Nanobody mutations against TusB

The target is the sulfurtransferase complex subunit TusB from Halomonas: MLHILNQRVDANCATNMLRVVAKSDEVVLIEKAVQACLKPEWTGFEQCKGRVYLLQEDLASRGLIDVAKRQTFSIVDMAGFLALSERHEQCVTWY

The starting nanobody, numbered sequentially along its chain: DVQLQASGGGSVQAGGSLRLSCVASQNILDFLFMGWYRQVPGSQRERVALILSNLHFYAGSVEGRFTISRDNAKNSIYLQMNNLKPEDSAVYYCRALGKEDYWGQGTQVTVSS

Predicted structure:
Amino acid sequence: MLHILNQRVDANCATNMLRVVAKSDEVVLIEKAVQACLKPEWTGFEQCKGRVYLLQEDLASRGLIDVAKRQTFSIVDMAGFLALSERHEQCVTWY
Amino acid sequence: DVQLQASGGGSVQAGGSLRLSCVASQNILDFLFMGWYRQVPGSQRERVALILSNLHFYAGSVEGRFTISRDNAKNSIYLQMNNLKPEDSAVYYCRALGKEDYWGQGTQVTVSS
């Protein structure tokens, strides 16, 4: 399953997402959620290590590209986001 | 729950045109993206055309022949298919990603030589 989060990672929906993320699931952070690159201590990064992606376009609009690269976060553009959505049987958005 | 109803399929000779419609049961501005996929028996579904953040994405095999569009007032997306080829024969599915991943039941397109 692909989990899509568009809220801040301290929101209730982010907590609820982390309760149901399975070992084979992936997480993509879009919109406000890309601000998580400023919070490397967020438990979702450790719980989902190697399976969290940040949308490039939303990082760029917030001036966060260099921060995300310096922290070595995984970044996908819109084509990469579509590819993520296609390699999972189901997608769910958390907001 | 969200429902997607696809229509406009049918049989046409090669070189012909068809227009597919997909009507959503909710405001389509609330989806992250909407688009069309197609599937032939025994193959995986493949992306045909999609609208994401006002950008249009097309499969290379249909670019220049197919046009995706939307009508927000009718909660609908469309696929205009021109210069149809036998290779375009498939079941065409409408997809919308909102809170969940929603799929229509599909509409058959058959292109004969």

All structures and effects on binding here are computational predictions, not measurements.

1. Problem: The binder's CDR1 Leu32 packs on target Ile4 and Ile30, and its CDR3 Asp101 on target Cys91, with a backbone hydrogen bond. What follows from changing leucine 32 to proline and aspartate 101 to leucine? Solution: The modelled interaction gets much weaker, with no reliable pose. Proline may distort CDR1, but either mutation could be responsible.

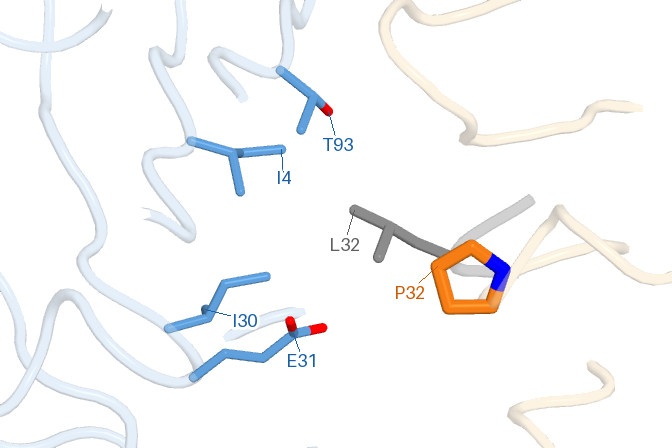
Leucine 32 to proline, overlaid on the earlier pose near target Ile4 and Ile30, with the old side chain gray, the new orange and the target blue. Each close-up shows one of several predicted models, with close polar atoms joined by dashes; only those that persist from model to model count as bonds in the text.

2. Problem: Binder Leu52, in CDR2, rests on target Met78 and Leu82. CDR3 Lys99 bonds to target Thr93's backbone and packs on Tyr95. How do leucine 52 to proline and lysine 99 to threonine fare? Solution: The predicted loss is large, and the pose uncertain. Proline's constrained backbone may disturb CDR2.

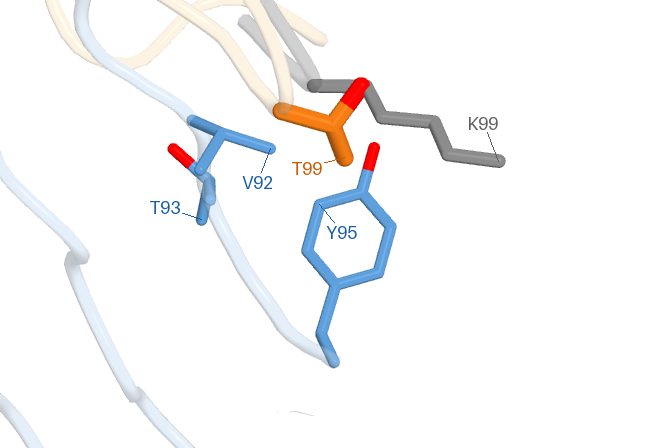
Lysine 99 to threonine, overlaid on the earlier pose near target Thr93 and Tyr95.

3. Problem: Binder Phe33, in CDR1, contacts target Leu82 and Ser85. What if phenylalanine 33 to glycine accompanies aspartate 101 to leucine, beside target Cys91? Solution: Again the modelled interaction is far weaker, without a dependable pose. Removing the ring may leave a cavity, though Leu101 could contribute.

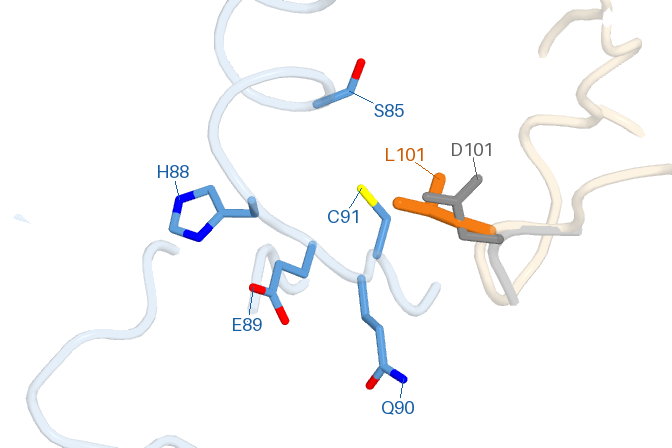
Aspartate 101 to leucine, overlaid on the earlier pose near target Glu89 and Cys91.

4. Problem: Binder Gly98 and Lys99 hydrogen-bond to target Thr93, and Asp101 to Cys91. What comes of glycine 98 to glutamine, lysine 99 to methionine and aspartate 101 to methionine? Solution: The modelled interaction weakens. The Thr93 bonds survive, but Met101 loses the Cys91 bond and other packing slips, suggesting a looser fit.

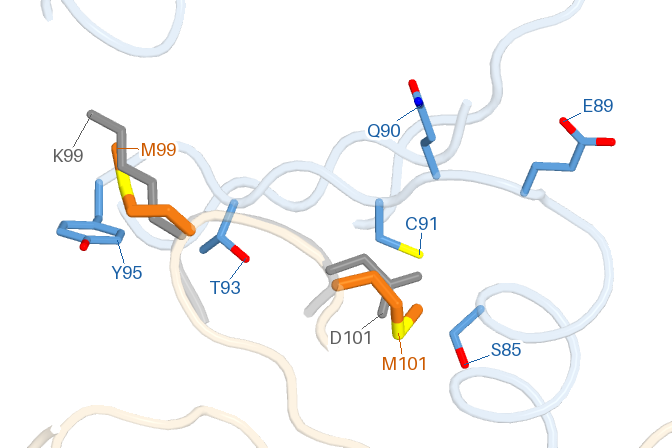
Lysine 99 and aspartate 101 to methionine, with target Cys91, Thr93 and Tyr95.

5. Problem: Binder Ser53, in CDR2, grazes target Met78. What does serine 53 to asparagine do? Solution: It brings a predicted loss. Asn53 packs on Met78, while binder Leu32 trades target Ile4 for Phe81, a shift that may cancel any benefit.

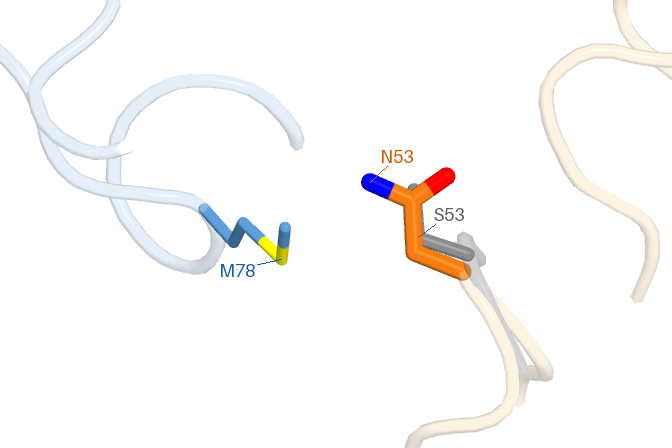
Serine 53 to asparagine, with target Met78.

6. Problem: Binder Lys99 lies against target Tyr95, and Asp101 against Cys91. How do lysine 99 to leucine and aspartate 101 to valine compare? Solution: Predicted binding is weaker. Leu99 retains lysine's contacts, but Val101 loses the Cys91 backbone bond, hinting that a hydrophobic residue suits position 101 poorly.

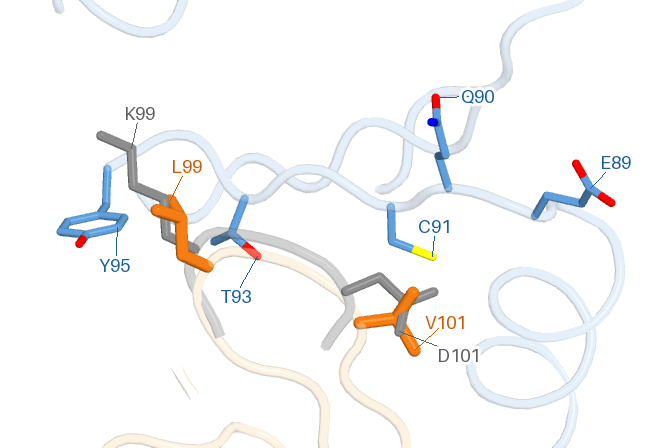
Lysine 99 to leucine and aspartate 101 to valine, with target Cys91, Thr93 and Tyr95.

7. Problem: Binder Asp101 packs on and bonds to target Cys91. What about aspartate 101 to asparagine? Solution: The modelled interaction gets stronger, making this the best design so far. Asn101 still packs on Cys91 but bonds instead to target Glu89's backbone. The amide can donate hydrogen bonds, and shedding a negative charge near Glu89 may help.

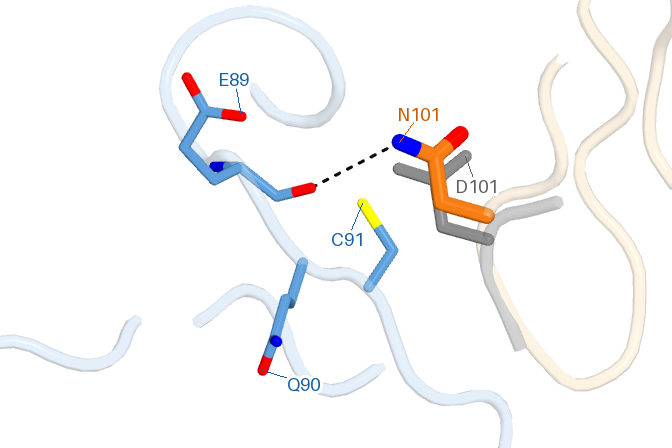
Aspartate 101 to asparagine, with target Glu89 and Cys91.

8. Problem: Binder Phe33 contacts target Leu82 and Ser85, Ser53 brushes Met78, and CDR3 Leu97 packs on Ile4 and Cys91. What happens with phenylalanine 33 to methionine, serine 53 to glycine and leucine 97 to isoleucine? Solution: A loss is predicted. Met33 and Gly53 make no lasting contact and Ile97 only skims the target, so shape probably matters alongside hydrophobicity.

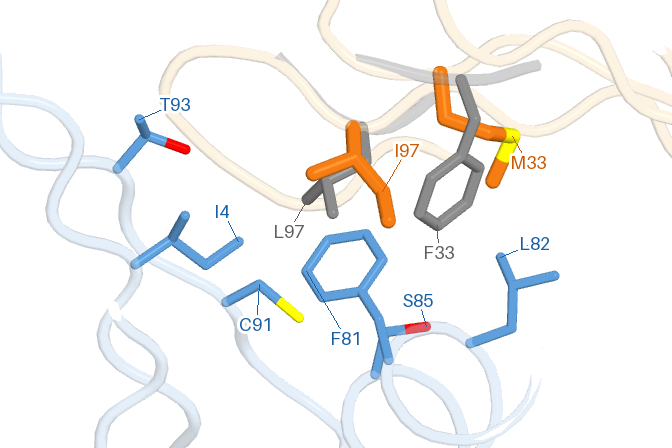
Leucine 97 to isoleucine and phenylalanine 33 to methionine, with target Ile4, Leu82 and Ser85.

9. Problem: In the binder's CDR2, Leu50 grazes target Leu82, Leu55 grazes Met78, and Phe57 covers Ala79 and Leu82. What follows leucine 50 to lysine, leucine 55 to threonine and phenylalanine 57 to isoleucine? Solution: Predicted binding falls sharply, leaving no trustworthy pose. Added charge and reduced bulk may both suit this hydrophobic helix face poorly.

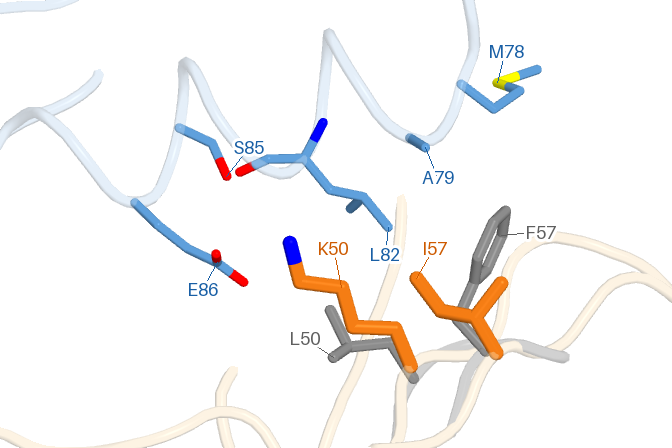
Phenylalanine 57 to isoleucine and leucine 50 to lysine, overlaid on the earlier pose near target Ala79 and Leu82.

10. Problem: Binder Arg95, in CDR3, hydrogen-bonds to target Ser85's side chain and backbone, while Ser53 brushes Met78. How do serine 53 to phenylalanine and arginine 95 to lysine fare? Solution: The modelled interaction gets weaker. Phe53 packs on Met78, but Lys95 hardly reaches Ser85. Charge alone apparently cannot replace arginine's long, branched donor group.

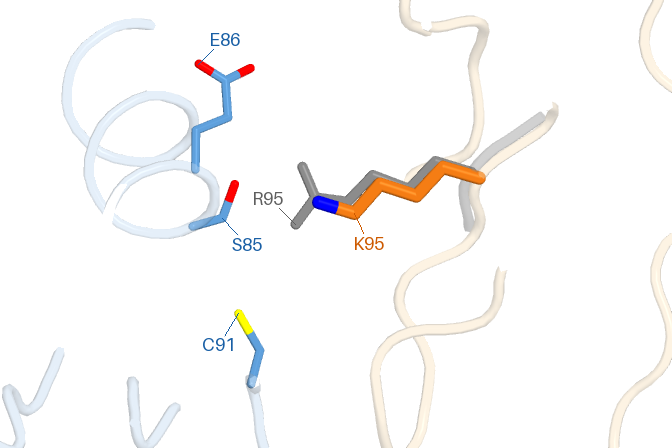
Arginine 95 to lysine, with target Ser85.

11. Problem: Binder Leu52 and Phe57 flank target Leu82, and Leu97 rests on Ile4 and Cys91. What results from leucine 52 to glutamate, phenylalanine 57 to valine and leucine 97 to isoleucine? Solution: The predicted loss is large, with no convincing pose. Burying glutamate against hydrophobic residues is one plausible cause.

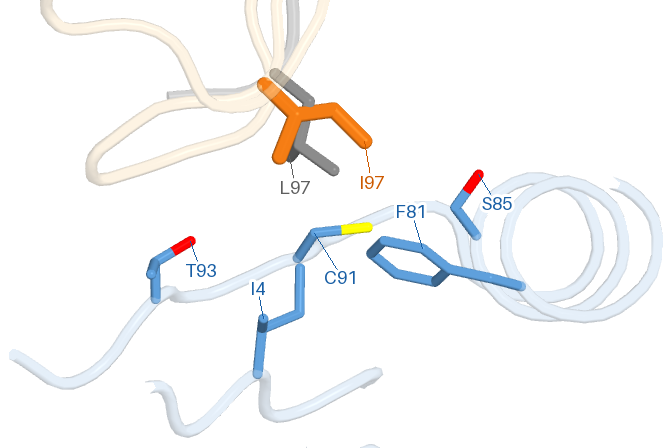
Leucine 97 to isoleucine, with target Ile4 and Cys91.

12. Problem: Binder Leu32 sits on target Ile4 and Ile30. What is the effect of leucine 32 to tryptophan? Solution: Predicted binding weakens. Trp32 packs on target Asn6, Ile30, Glu31 and Thr93, and hydrogen-bonds to Thr93. These broader contacts do not explain the loss.

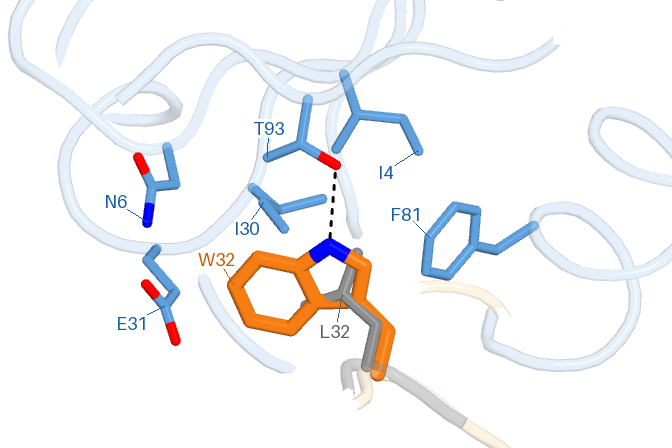
Leucine 32 to tryptophan, with target Asn6, Ile30, Glu31 and Thr93.

13. Problem: Binder Leu52 and Phe57 both touch target Leu82, and Lys99 touches Thr93 and Tyr95. What about leucine 52 to methionine, phenylalanine 57 to leucine and lysine 99 to valine? Solution: The modelled interaction gets much weaker. Val99 keeps lysine's contacts, but Met52 and Leu57 pack only on target Met78, and binder Asn101 loses its Glu89 bond. Poorer helix coverage may contribute.

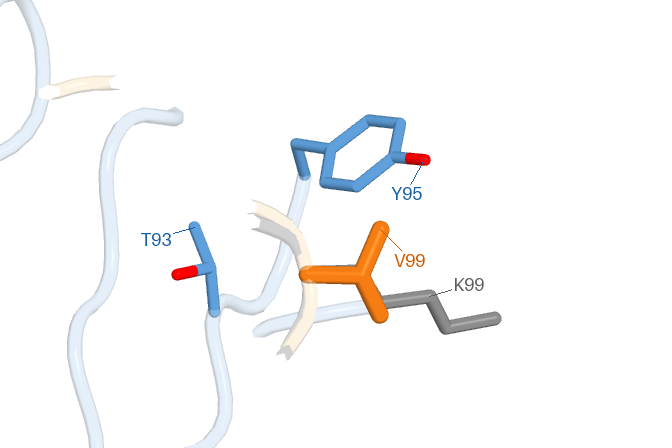
Lysine 99 to valine, with target Thr93 and Tyr95.

14. Problem: Binder Ser53 grazes target Met78, and CDR3 Glu100 grazes Cys91. What do serine 53 to asparagine and glutamate 100 to isoleucine do together? Solution: They give a predicted gain, and both enter the best design so far. Asn53 packs on Met78, and Ile100 lightly touches target Cys91 and Val92. Since Asn53 alone was unfavorable earlier, removing a charge beside this hydrophobic strand may be what helps, though Ile100 is not tested separately.

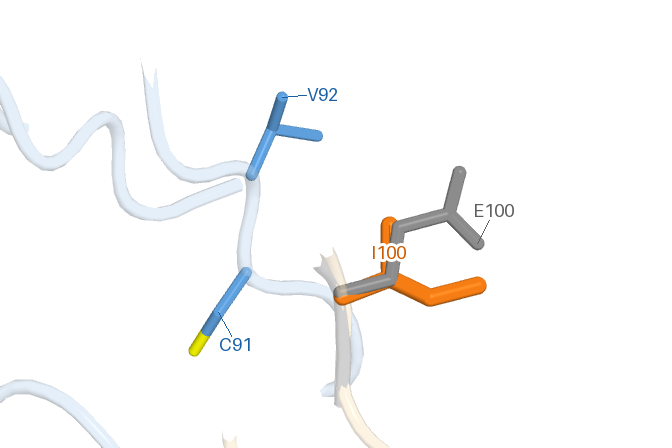
Glutamate 100 to isoleucine, with target Cys91 and Val92.

15. Problem: Binder Leu52 packs on target Met78 and Leu82. How does leucine 52 to tyrosine fare? Solution: A predicted loss results. Tyr52 packs on target Leu55 and Met78 and hydrogen-bonds to Asp58, but leaves Leu82. Binder Phe33 also loses target Ser85, and Asn101 its Glu89 bond, perhaps outweighing the new contacts.

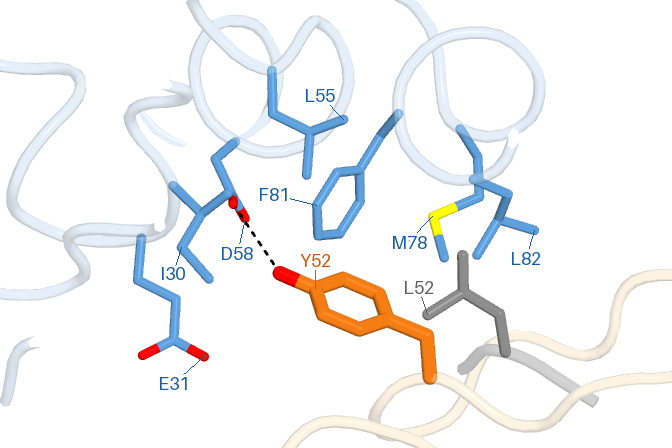
Leucine 52 to tyrosine, with target Leu55, Asp58, Met78 and Leu82.

16. Problem: Binder Leu97 contacts target Ile4, Lys99 contacts Thr93 and Tyr95, and Asn101 contacts Glu89 and Cys91. What follows leucine 97 to methionine, lysine 99 to asparagine and asparagine 101 to lysine? Solution: The modelled interaction is far weaker. Lys101 bonds to the backbone of target Ser85 and His88, but Met97 leaves Ile4 for Cys91 and Asn99 loses Tyr95. That lost packing may be costly.

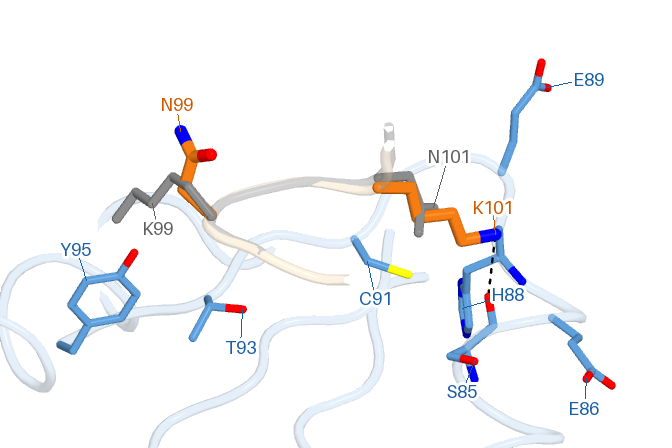
Asparagine 101 to lysine and lysine 99 to asparagine, with target Ser85, His88, Thr93 and Tyr95.

17. Problem: Binder Leu32 packs on target Ile30, Leu52 on Met78 and Leu82, and CDR2 His56 makes no steady contact. What comes of leucine 32 to isoleucine, leucine 52 to tyrosine and histidine 56 to leucine? Solution: The modelled interaction strengthens, and all three join the best design so far. Ile32 keeps Ile30, while Leu56 makes no steady contact either. Tyr52 bonds to target Asp58 and packs on Leu55, Met78 and now Phe81. Tyrosine alone was unfavorable, so its companions may help seat the ring.

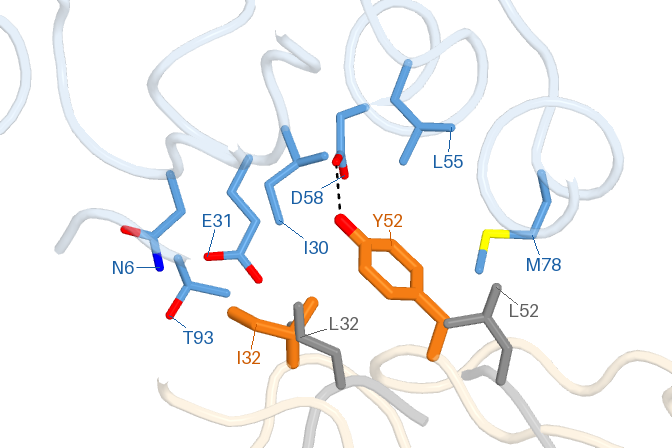
Leucine 52 to tyrosine and leucine 32 to isoleucine, with target Ile30, Leu55, Asp58 and Met78.

18. Problem: Binder Asn53 now just brushes target Glu31. What does asparagine 53 to leucine change? Solution: Predicted binding is essentially unchanged, and Asn53 stays. Leu53 only skims target Glu31 and Asp58, probably too lightly to matter.

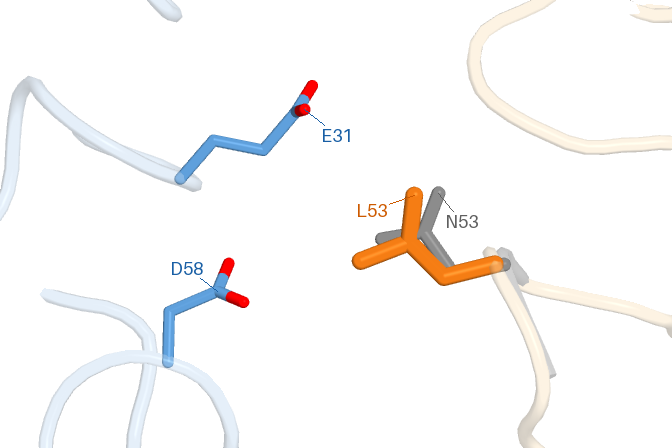
Asparagine 53 to leucine, with target Glu31 and Asp58.

19. Problem: Binder Phe33 packs on target Phe81 and Leu82, with Asn53 near Glu31. How do phenylalanine 33 to tryptophan and asparagine 53 to arginine fare? Solution: The predicted loss is large. Trp33 also reaches target Met78, Arg53 finds no stable partner, and binder Tyr52 loses Phe81. The bigger ring may crowd out the tyrosine.

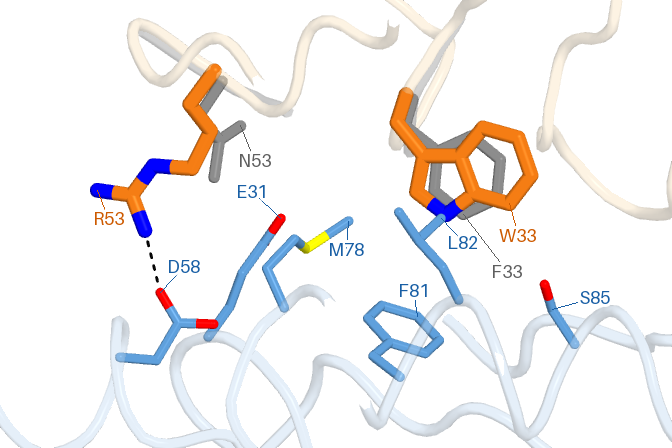
Phenylalanine 33 to tryptophan and asparagine 53 to arginine, with target Glu31, Met78, Phe81 and Leu82.

The best design overall, from trial 17, carries Ile32, Tyr52, Asn53, Leu56, Ile100 and Asn101. It has a confidently modelled interface and far stronger predicted binding than the start: DVQLQASGGGSVQAGGSLRLSCVASQNILDFIFMGWYRQVPGSQRERVALIYNNLLFYAGSVEGRFTISRDNAKNSIYLQMNNLKPEDSAVYYCRALGKINYWGQGTQVTVSS

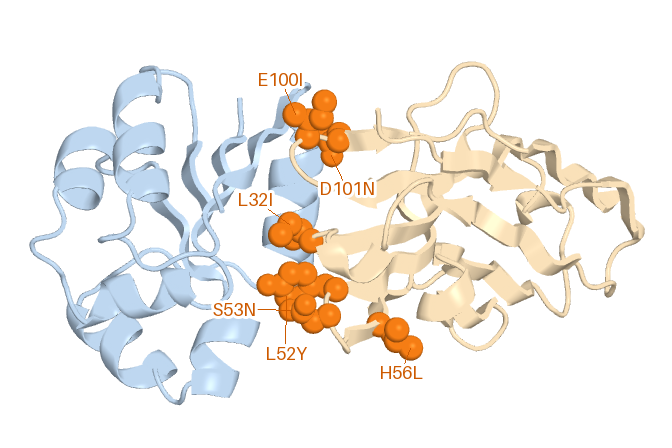
The final complex, with the target pale blue, the binder pale orange and mutated side chains as orange spheres.

The predictions favor hydrophobic cover for target Met78, Phe81 and Leu82, supplied by binder Phe33, Leu50, Tyr52 and Phe57. Tyr52 also bonds to target Asp58, but is favored only alongside Ile32 and Leu56. Polar anchors come from binder Arg95 on target Ser85, and from framework Tyr37 and Arg47, never mutated here, which hydrogen-bond and salt-bridge respectively to target Glu86.

Elsewhere, they favor mid-sized aliphatic residues at binder positions 32 and 97, against target Ile30 and Ile4. Binder Gly98 and Lys99 hold target Thr93 through their backbones, with the long lysine lying on Tyr95. Near target Cys91, the preferred binder pair is hydrophobic Ile100 and neutral, polar Asn101.

The predictions disfavor tryptophan at binder position 32. With less certainty, since these mutations come in combinations, they also disfavor proline at 32 or 52, charge at 50 or 52, replacing Phe33, Phe57 or Arg95, and hydrophobic residues at 101.